The target is the bacterial arabinose 5-phosphate isomerase KpsF.

Target sequence: MRLRDLMTRDLPSAAPDDTIGEAARKMVAGDVKALPVCAEGRLVGILTDWDVTRAVAASASPTTEPVARWMSEQPVAAPPDALLTDASELMAQYQIHHLPVVRDGMVEGMVHLDVDWNRLGEAGMPAPSFQSRI

Starting nanobody, numbered sequentially along the chain: QVQLQESGGGLVQAGGSLRLSCAASGSSAGIDYGGWYRQAPGKQRELVAHSASDGETNYADSVKGRFTISRDNAKNTVYLQMNSLKPEDTAVYYCNAFLRIVVNLRVLYWGQGTQVTVSS

Here is the predicted structure of the unmutated complex.
């Protein structure tokens, strides 16, 4: 099974100049814990619910603080043709919980550690030797 | 360590030209995708040009016909040729690229930026 076969498509994304409050609303509305941050469809960063939490903890204003200040600018990504088993082993090894699926800089989908592993097990796909309970 | 390094910025008169370079170093990994962005003071970083792995190129409307992105895969380098420069092109220019760290993973890297100043 390849990432394109089970990735979540049509996810919300953020722009770098979106506010943190706008991003948080997108996460809640889309029931997602991370947003790819895109400029004209090209991945430029990733924002997680933990990044939003850090912003709030630092007293950042949700109505004025931009996503670009709080996002990770070095997201890890994988191509849609990557095998799920290979990608999941690397996600576990590097403790990556949200993996953008990207072709030529364009985000085509996301793989989420907590959701995809549970659903793979329920659908009869073997989870990789992902330990981790960790 | 993997790094992207921009070079070629500087001061130039309006109507002039500059060529920016973005070289990947510190790994044998190839560039999967590369782009150029710019950020003027007080503005958000915006896309200028990008080059896909299949050789397809795209440009912001504000630079079409004046700027050309190209790449030299043997040198792991992406170039931005900037012609007919205008004062509005004044910004810090950043490159980014997806670099392969293993067969199935890419990491997005950014350069540190290079200043371009176009005087009238």
């Amino acid at each position: 099974m390849r990432l394109r076969d089970l990735m979540t498509r049509d996810l919300p994304s953020a722009a770098p100049d979106d506010t943190i409050g706008e991003a948080a609303r997108k996460m809640v509305a889309g029931d997602v814990k991370a947003l790819p941050v895109c400029a004209e469809g090209r991945l430029v960063g990733i924002l997680t619910d933990w990044d939003v939490t850090r912003a709030v903890a630092a007293s950042a204003s949700p109505t004025t603080e931009p996503v670009a200040r709080w996002m990770s600018e070095q997201p890890v990504a994988a191509p849609p043709d990557a095998l799920l088993t290979d990608a999941s082993e690397l996600m576990a090894q590097y403790q990556i919980h949200h993996l953008p699926v990207v072709r030529d800089g364009m985000v085509e989908g996301m793989v989420h550690l907590d959701v995809d592993w549970n659903r793979l097990g329920e659908a009869g796909m073997p989870a990789p030797s992902f330990q981790s309970r960790i | 360590q993997v790094q992207l390094q921009e070079s070629g910025g500087g001061l130039v008169q309006a109507g002039g030209s500059l060529r920016l370079s973005c070289a990947a170093s510190g790994s044998s990994a190839g560039i999967d995708y590369g782009g150029w962005y710019r950020q003027a003071p007080g503005k958000q970083r915006e896309l200028v040009a990008h080059s896909a792995s299949d050789g397809e190129t795209n440009y912001a409307d504000s630079v079409k016909g004046r700027f050309t992105i190209s790449r030299d895969n043997a040198k792991n380098t992406v170039y931005l040729q900037m012609n007919s420069l205008k004062p509005e092109d004044t910004a810090v220019y950043y490159c980014n690229a997806f670099l392969r760290i293993v067969v199935n993973l890419r990491v997005l890297y950014w350069g540190q930026g290079t200043q371009v100043t176009v005087s009238s």

Every structure here is a computed model of the two proteins together, and every outcome is a prediction, not a measurement.

What happens when the nanobody's Asn58 goes to Gln in its second binding loop, CDR2, and Val107 to Tyr in its third, CDR3? The starting design, our first baseline, has no reliable placement on the target, so neither old residue has contacts to describe. The variant ranks lower. Its placement is also uncertain, leaving the drop unexplained.

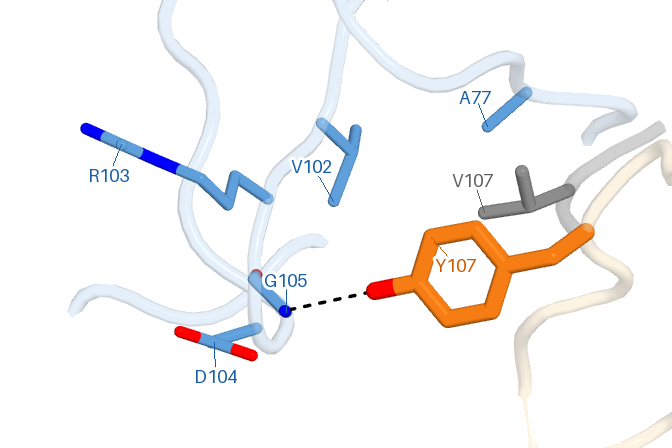
Val107 to Tyr near target Ala77, Val102 and Asp104, with the old binder laid onto the new pose, the old side chain gray, the new one orange and target residues blue. In every panel, a dashed line is a polar contact in that particular model; only those that persist from model to model count as bonds in the text.

How about three replacements in CDR3: Asn96 to Lys, Phe98 to Tyr and Arg106 to Ser? This round is predicted to weaken binding. It moves a positive charge along the loop and adds a hydroxyl to a ring, but yields no dependable contacts to interpret.

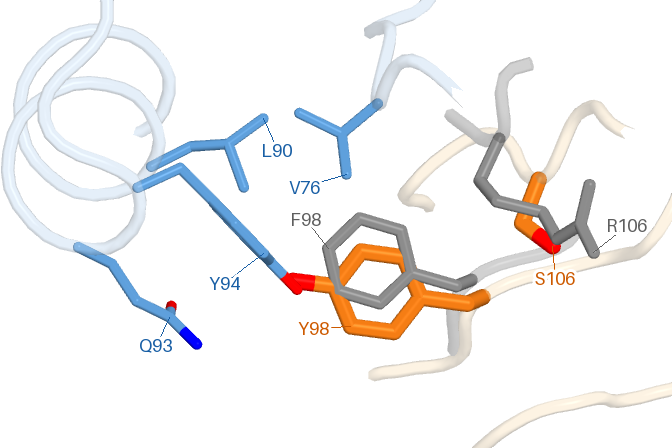
Phe98 to Tyr and Arg106 to Ser near target Val76, Leu90 and Tyr94, with the old binder overlaid on the new pose.

What comes of Tyr33 to Thr in CDR1, paired with Leu105 to Pro in CDR3? The pair ranks lower, with no settled position on the target. Proline restricts the backbone and might distort the loop, though its effect cannot be separated from the threonine's.

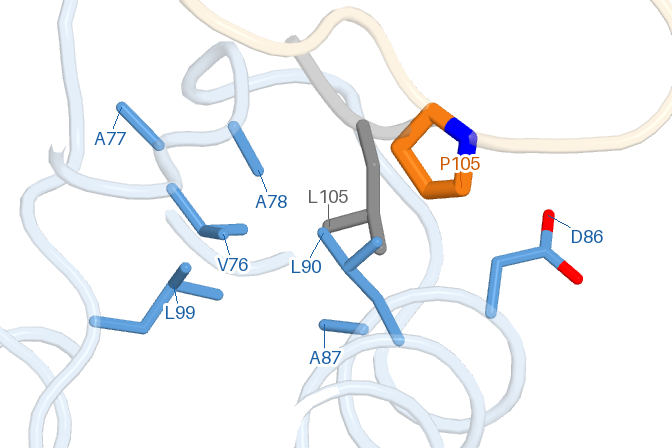
Leu105 to Pro near target Val76, Ala87 and Leu90.

What if each loop takes a replacement: Tyr33 to Lys, Ala52 to Lys and Leu108 to Phe? The result ranks below the starting design, which remains the baseline. The added positive charges and the larger side chain at 108 produce no trustworthy arrangement of the complex, so the cause stays open.

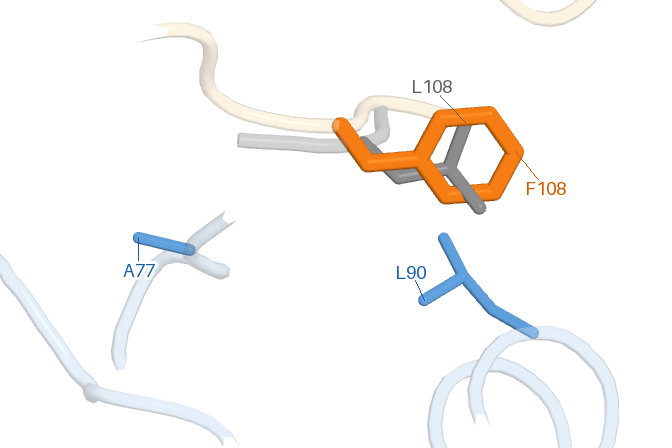
Leu108 to Phe near target Ala77 and Leu90, with the old binder superimposed on the new pose.

How does CDR3 respond to Leu105 to Gln and Arg106 to Glu? The change is predicted to be damaging. It removes a hydrophobic side chain and reverses a charge, and the model is too uncertain to say which matters.

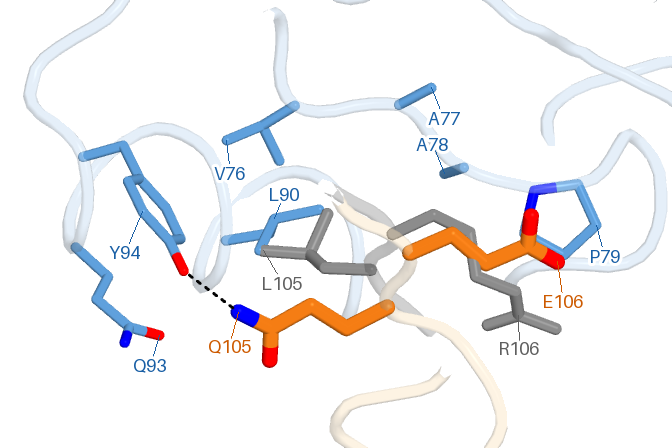
Leu105 to Gln and Arg106 to Glu near target Val76, Ala77, Pro79 and Leu90.

What about Ala52 to Asn and Asn58 to Ala in CDR2, along with Leu105 to Tyr? This combination ranks lower and is set aside. In effect it moves an amide from one CDR2 position to another and puts an aromatic ring in CDR3, but where those groups would meet the target is unclear.

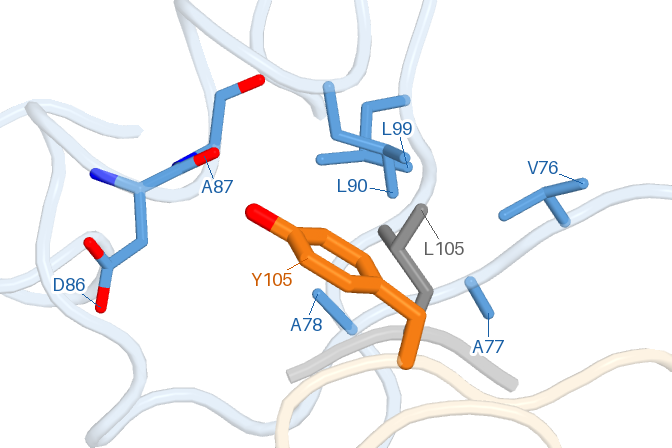
Leu105 to Tyr near target Val76, Asp86, Ala87 and Leu90.

Where do His50 to Phe in CDR2, plus Phe98 to Leu and Leu108 to Ile in CDR3, leave the design? They are predicted to weaken binding. All three new side chains are hydrophobic, yet the nanobody still finds no clear resting place, and no single replacement can be blamed.

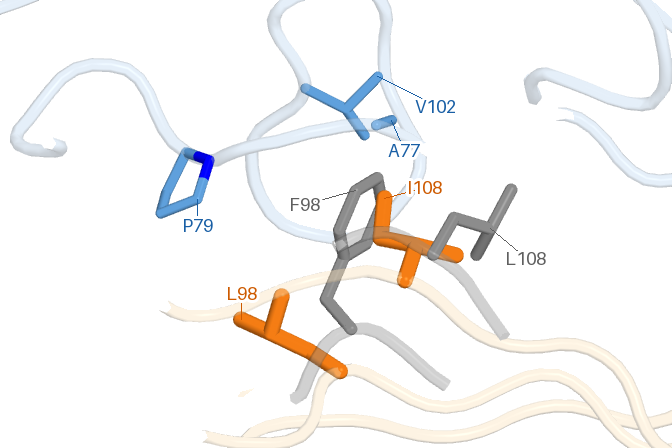
Leu108 to Ile and Phe98 to Leu near target Ala77, Pro79 and Val102, with the old binder laid onto the new pose.

What is the effect of His50 to Gln, Ala52 to Tyr and Leu108 to Asn? The variant ranks lower than the baseline. Each new side chain can form hydrogen bonds, but the model identifies no reliable partners for them and offers no explanation for the loss.

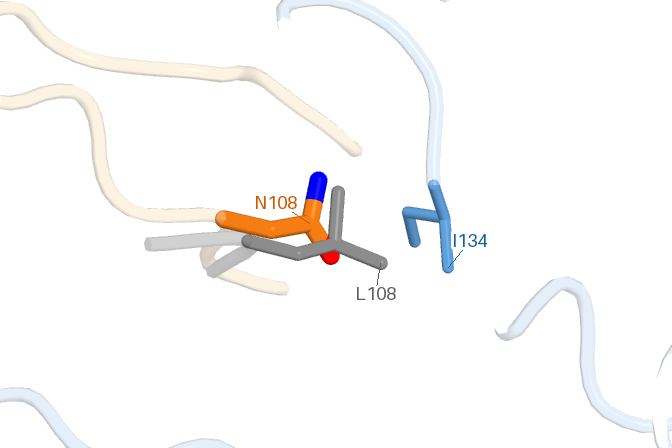
Leu108 to Asn near target Ile134, with the old binder overlaid on the new pose.

How do Ser53 to Gly in CDR2 and Arg106 to Lys and Leu108 to Phe in CDR3 fare? They are predicted to be tolerated, ranking about level with the baseline, and are not carried forward. Lysine preserves the positive charge at 106, and the placement stays unresolved. A tie between two uncertain models says little about what these positions prefer.

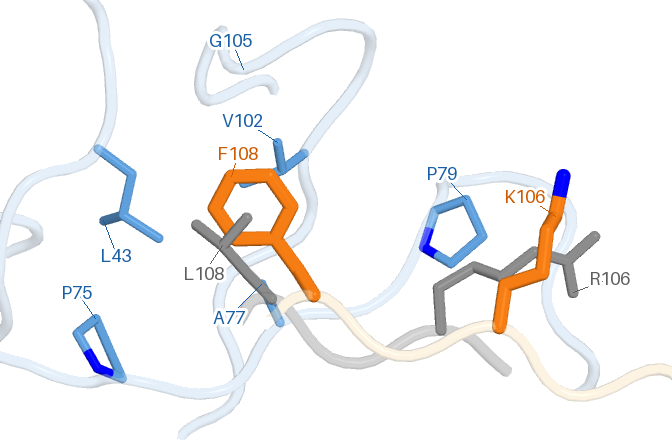
Leu108 to Phe and Arg106 to Lys near target Leu43, Pro75, Ala77 and Pro79, with the old binder superimposed on the new pose.

What follows from changing three neighbors at the end of CDR3: Val107 to Tyr, Leu108 to Val and Tyr109 to Trp? This round is predicted to be damaging, so the starting design stays the baseline. There is more aromatic bulk on either side of position 108, but no credible interface in which to judge its fit.

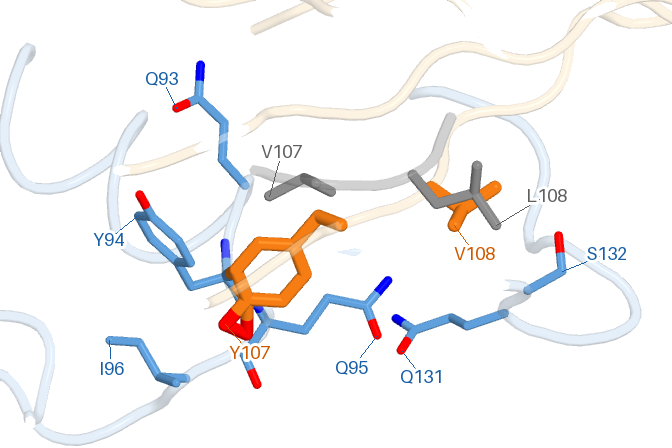
Leu108 to Val and Val107 to Tyr near target Gln93, Tyr94 and Ile96, with the old binder laid onto the new pose.

What do Tyr33 to Ser in CDR1 and Arg106 to Leu in CDR3 do together? Neither old residue has a dependable contact. The pair ranks far higher and becomes the new baseline.

The nanobody now has a defined position. Its Ser33 rests against target Asp104, while its Leu106 lies against target Pro79 and makes a backbone-to-backbone hydrogen bond with Ala77, part of a target strand. Binder Leu108 bonds in the same way to target Pro75, suggesting that CDR3 runs alongside that strand.

A backbone bond does not require leucine, but a hydrophobic side chain may settle beside Pro79 more easily than the Arg, Ser, Glu or Lys in earlier designs. A small serine may also leave room for CDR1 to approach. Because the replacements arrive together, neither can take the credit alone.

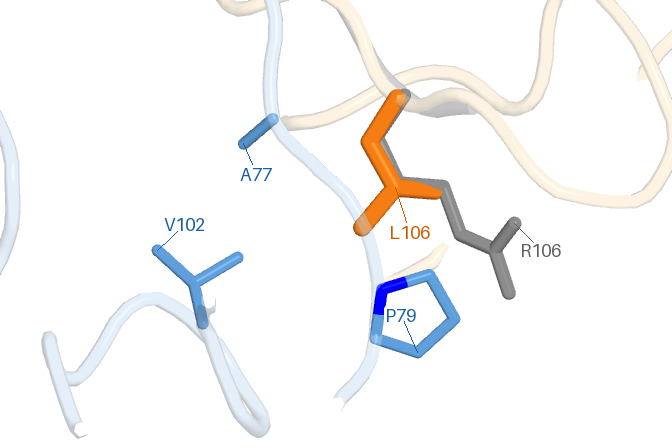
Arg106 to Leu near target Ala77, Pro79 and Val102.

What happens with Ser33 to Pro and Leu108 to Ile? In the baseline, Ser33 touches target Asp104, and Leu108 nestles against target Val44 and Pro75 while bonding to the latter's backbone. The pair is predicted to weaken binding greatly and is discarded.

The defined placement disappears. Proline removes a backbone hydrogen bond donor and constrains CDR1, while isoleucine branches closer to the backbone than leucine and may fit poorly beside target Pro75. Either or both could be responsible.

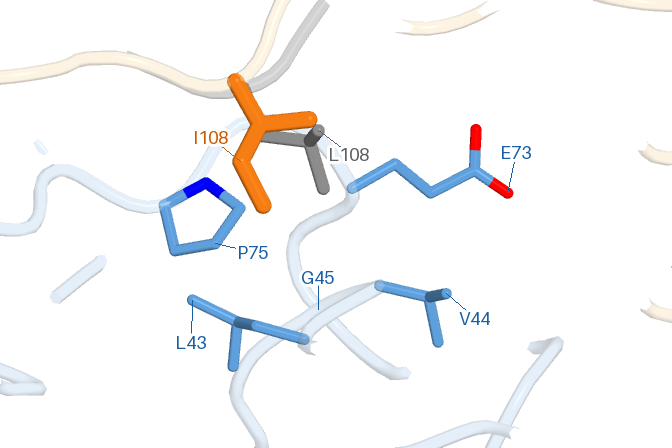
Leu108 to Ile near target Leu43, Val44 and Pro75.

How does the design take Phe98 to Val, Val107 to Leu and Tyr109 to Phe, all in CDR3? Phe98 sits against target Leu43, Val102 and Gly105, Val107 meets target Val76, and Tyr109 leans on target Gln74. The variant ranks far lower, and the baseline holds.

Once again the model cannot place the nanobody with confidence. One plausible reason is that valine is too short to cover the nonpolar patch under the phenylalanine ring. The altered shape at 107 and the missing hydroxyl at 109 may contribute too. Keeping side chains hydrophobic is evidently not enough to preserve this modeled interface.

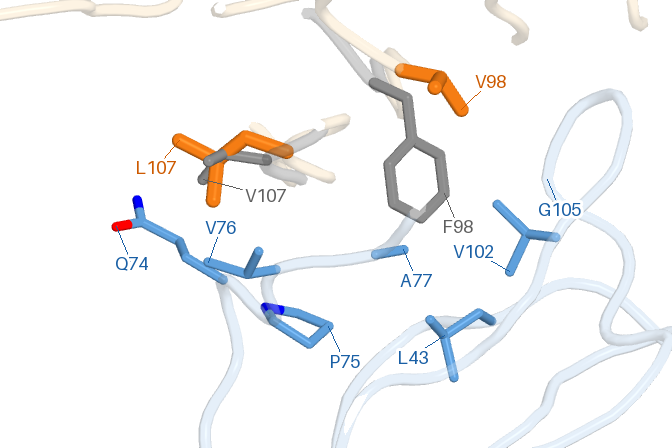
Val107 to Leu and Phe98 to Val near target Leu43, Gln74, Val76 and Val102.

What comes of Ala52 to Asn in CDR2 with the binder's Val102 to Ala in CDR3? Ala52 touches target Asp104, and the valine touches Leu90 on a target helix. The pair is predicted to be advantageous, and both replacements join the baseline.

Asn52 keeps the contact with Asp104, while Ala102 has no consistent partner in this model. Elsewhere, binder Asp32 is no longer close to target Asp104, which might ease repulsion between their negative charges. A polar amide may also suit that acidic neighbor, but the contacts explain the gain only weakly. Asn52 appeared earlier in a lower-ranking variant with different companions, so it is no guarantee of improvement.

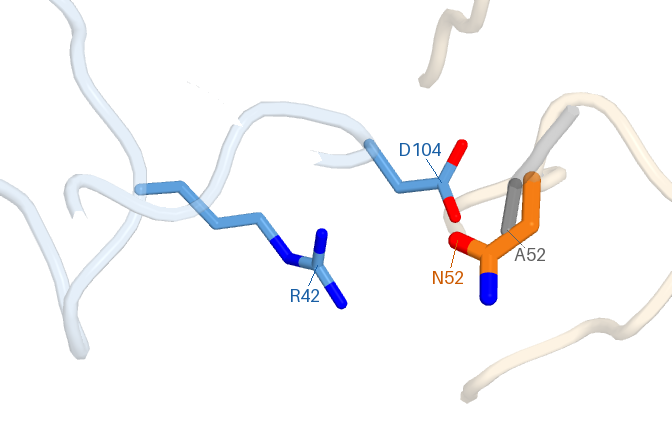
Ala52 to Asn near target Arg42 and Asp104.

What about Leu99 to Ile, Val103 to Arg and Asn104 to Ile in CDR3? Leu99 has no lasting contact, Val103 only grazes target Leu90, and Asn104 lies against target Pro79 and Ala82. This round is predicted to strengthen binding, and all three replacements are carried forward.

The binder's new Arg103 forms salt bridges with Asp86 and Glu89 on the target helix. Next to it, Ile104 fits against target Ala82, Ala87 and Leu90. The likely reason for the gain is that the loop now matches both features of this surface, with a positive charge for the acids and a hydrocarbon side chain for the nonpolar patch. Ile99 still has no steady partner, though an effect on loop shape cannot be excluded. The design advances even though binder Leu106 loses its contact with target Pro79, and framework Trp110 loses a hydrogen bond to the backbone of target Val44.

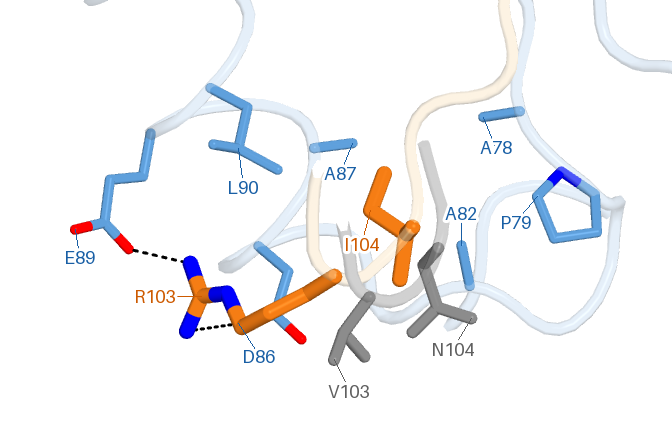
Asn104 to Ile and Val103 to Arg near target Ala82, Asp86, Ala87, Glu89 and Leu90.

Where do Ser53 to Glu, Arg103 to Ser and Leu108 to Asp lead? In the baseline, binder Ser53 hydrogen bonds to target Asp104 through both backbone and side chain, and binder Arg103 pairs with target Asp86 and Glu89. Leu108 contacts target Val44 and Pro75 and bonds to the latter's backbone. The set is predicted to be severely damaging and is not kept.

Glu53 gains a salt bridge with the target's own Arg103, but it also puts a negative charge beside target Asp104. Ser103 merely brushes target Leu90, and the salt bridges to the helix are gone. Asp108 makes only glancing contact with target Leu43 and Gln74, losing both the leucine's packing and the backbone bond.

The surrounding interface shifts as well. Binder Tyr37 leaves target Val44 and, along with binder Asn96, hydrogen bonds to target Arg42. Binder Gln44 parts from target Asp17, and binder Asp32, which is back near target Asp104 in the baseline, moves away again. The new interactions apparently cannot make up for those lost, though the damage cannot be assigned to one replacement.

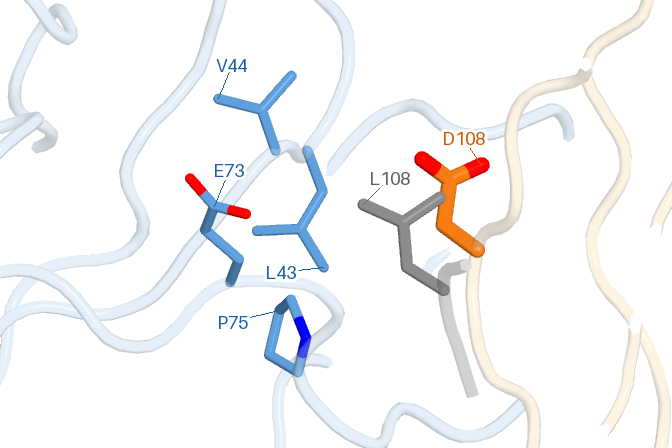
Leu108 to Asp near target Leu43, Val44, Glu73 and Pro75.

The best design overall carries Tyr33 to Ser, Ala52 to Asn, Leu99 to Ile, Val102 to Ala, Val103 to Arg, Asn104 to Ile and Arg106 to Leu. It ranks far above the start and has a confidently predicted interface, although whether it really binds is unknown.

Final nanobody sequence: QVQLQESGGGLVQAGGSLRLSCAASGSSAGIDSGGWYRQAPGKQRELVAHSNSDGETNYADSVKGRFTISRDNAKNTVYLQMNSLKPEDTAVYYCNAFIRIARILLVLYWGQGTQVTVSS

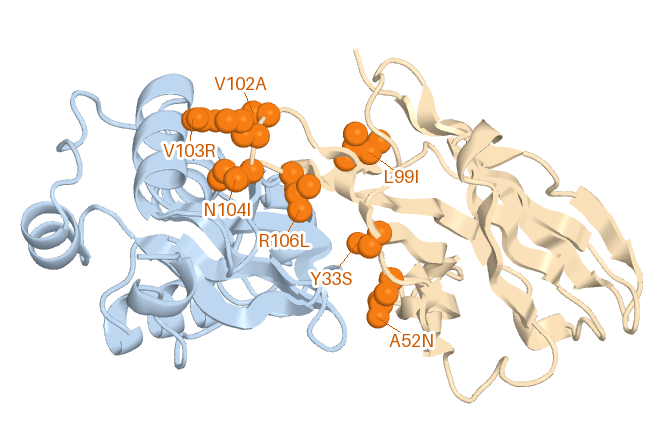
The whole final complex, with the target pale blue, the binder pale orange and side chains that differ from the start shown as orange spheres.

So what does KpsF want from a binder? The predictions favor a CDR3 that lies along the target strand, with the backbones of binder Leu106 and Leu108 bonded to target Ala77 and Pro75. Hydrophobic and aromatic side chains surround that pairing: Phe98 on target Leu43 and Val102, Leu105 on target Val76, Leu90 and Tyr94, Val107 and Tyr109 by target Gln74, and Leu108 with framework Tyr37 and Trp110 on target Val44. At the helix, the favored combination is a positive side chain at binder position 103 for target Asp86 and Glu89, a nonpolar one at 104 for target Ala87 and Leu90, and a small alanine at 102, which also touches Leu90 in the final model.

The other loops supply polar partners. The best design offers compact Ser33, Asn52 and Ser53 to target Asp104, while its His50 and Asn58 hydrogen bond to target Arg42.

The predictions disfavor combinations that put proline at binder position 33, shrink Phe98, replace Leu108 with Ile or Asp, remove the charge at 103, or add another acid beside target Asp104. Each of these changes comes with others, so they are best read as patterns to avoid, with the share of each replacement still uncertain.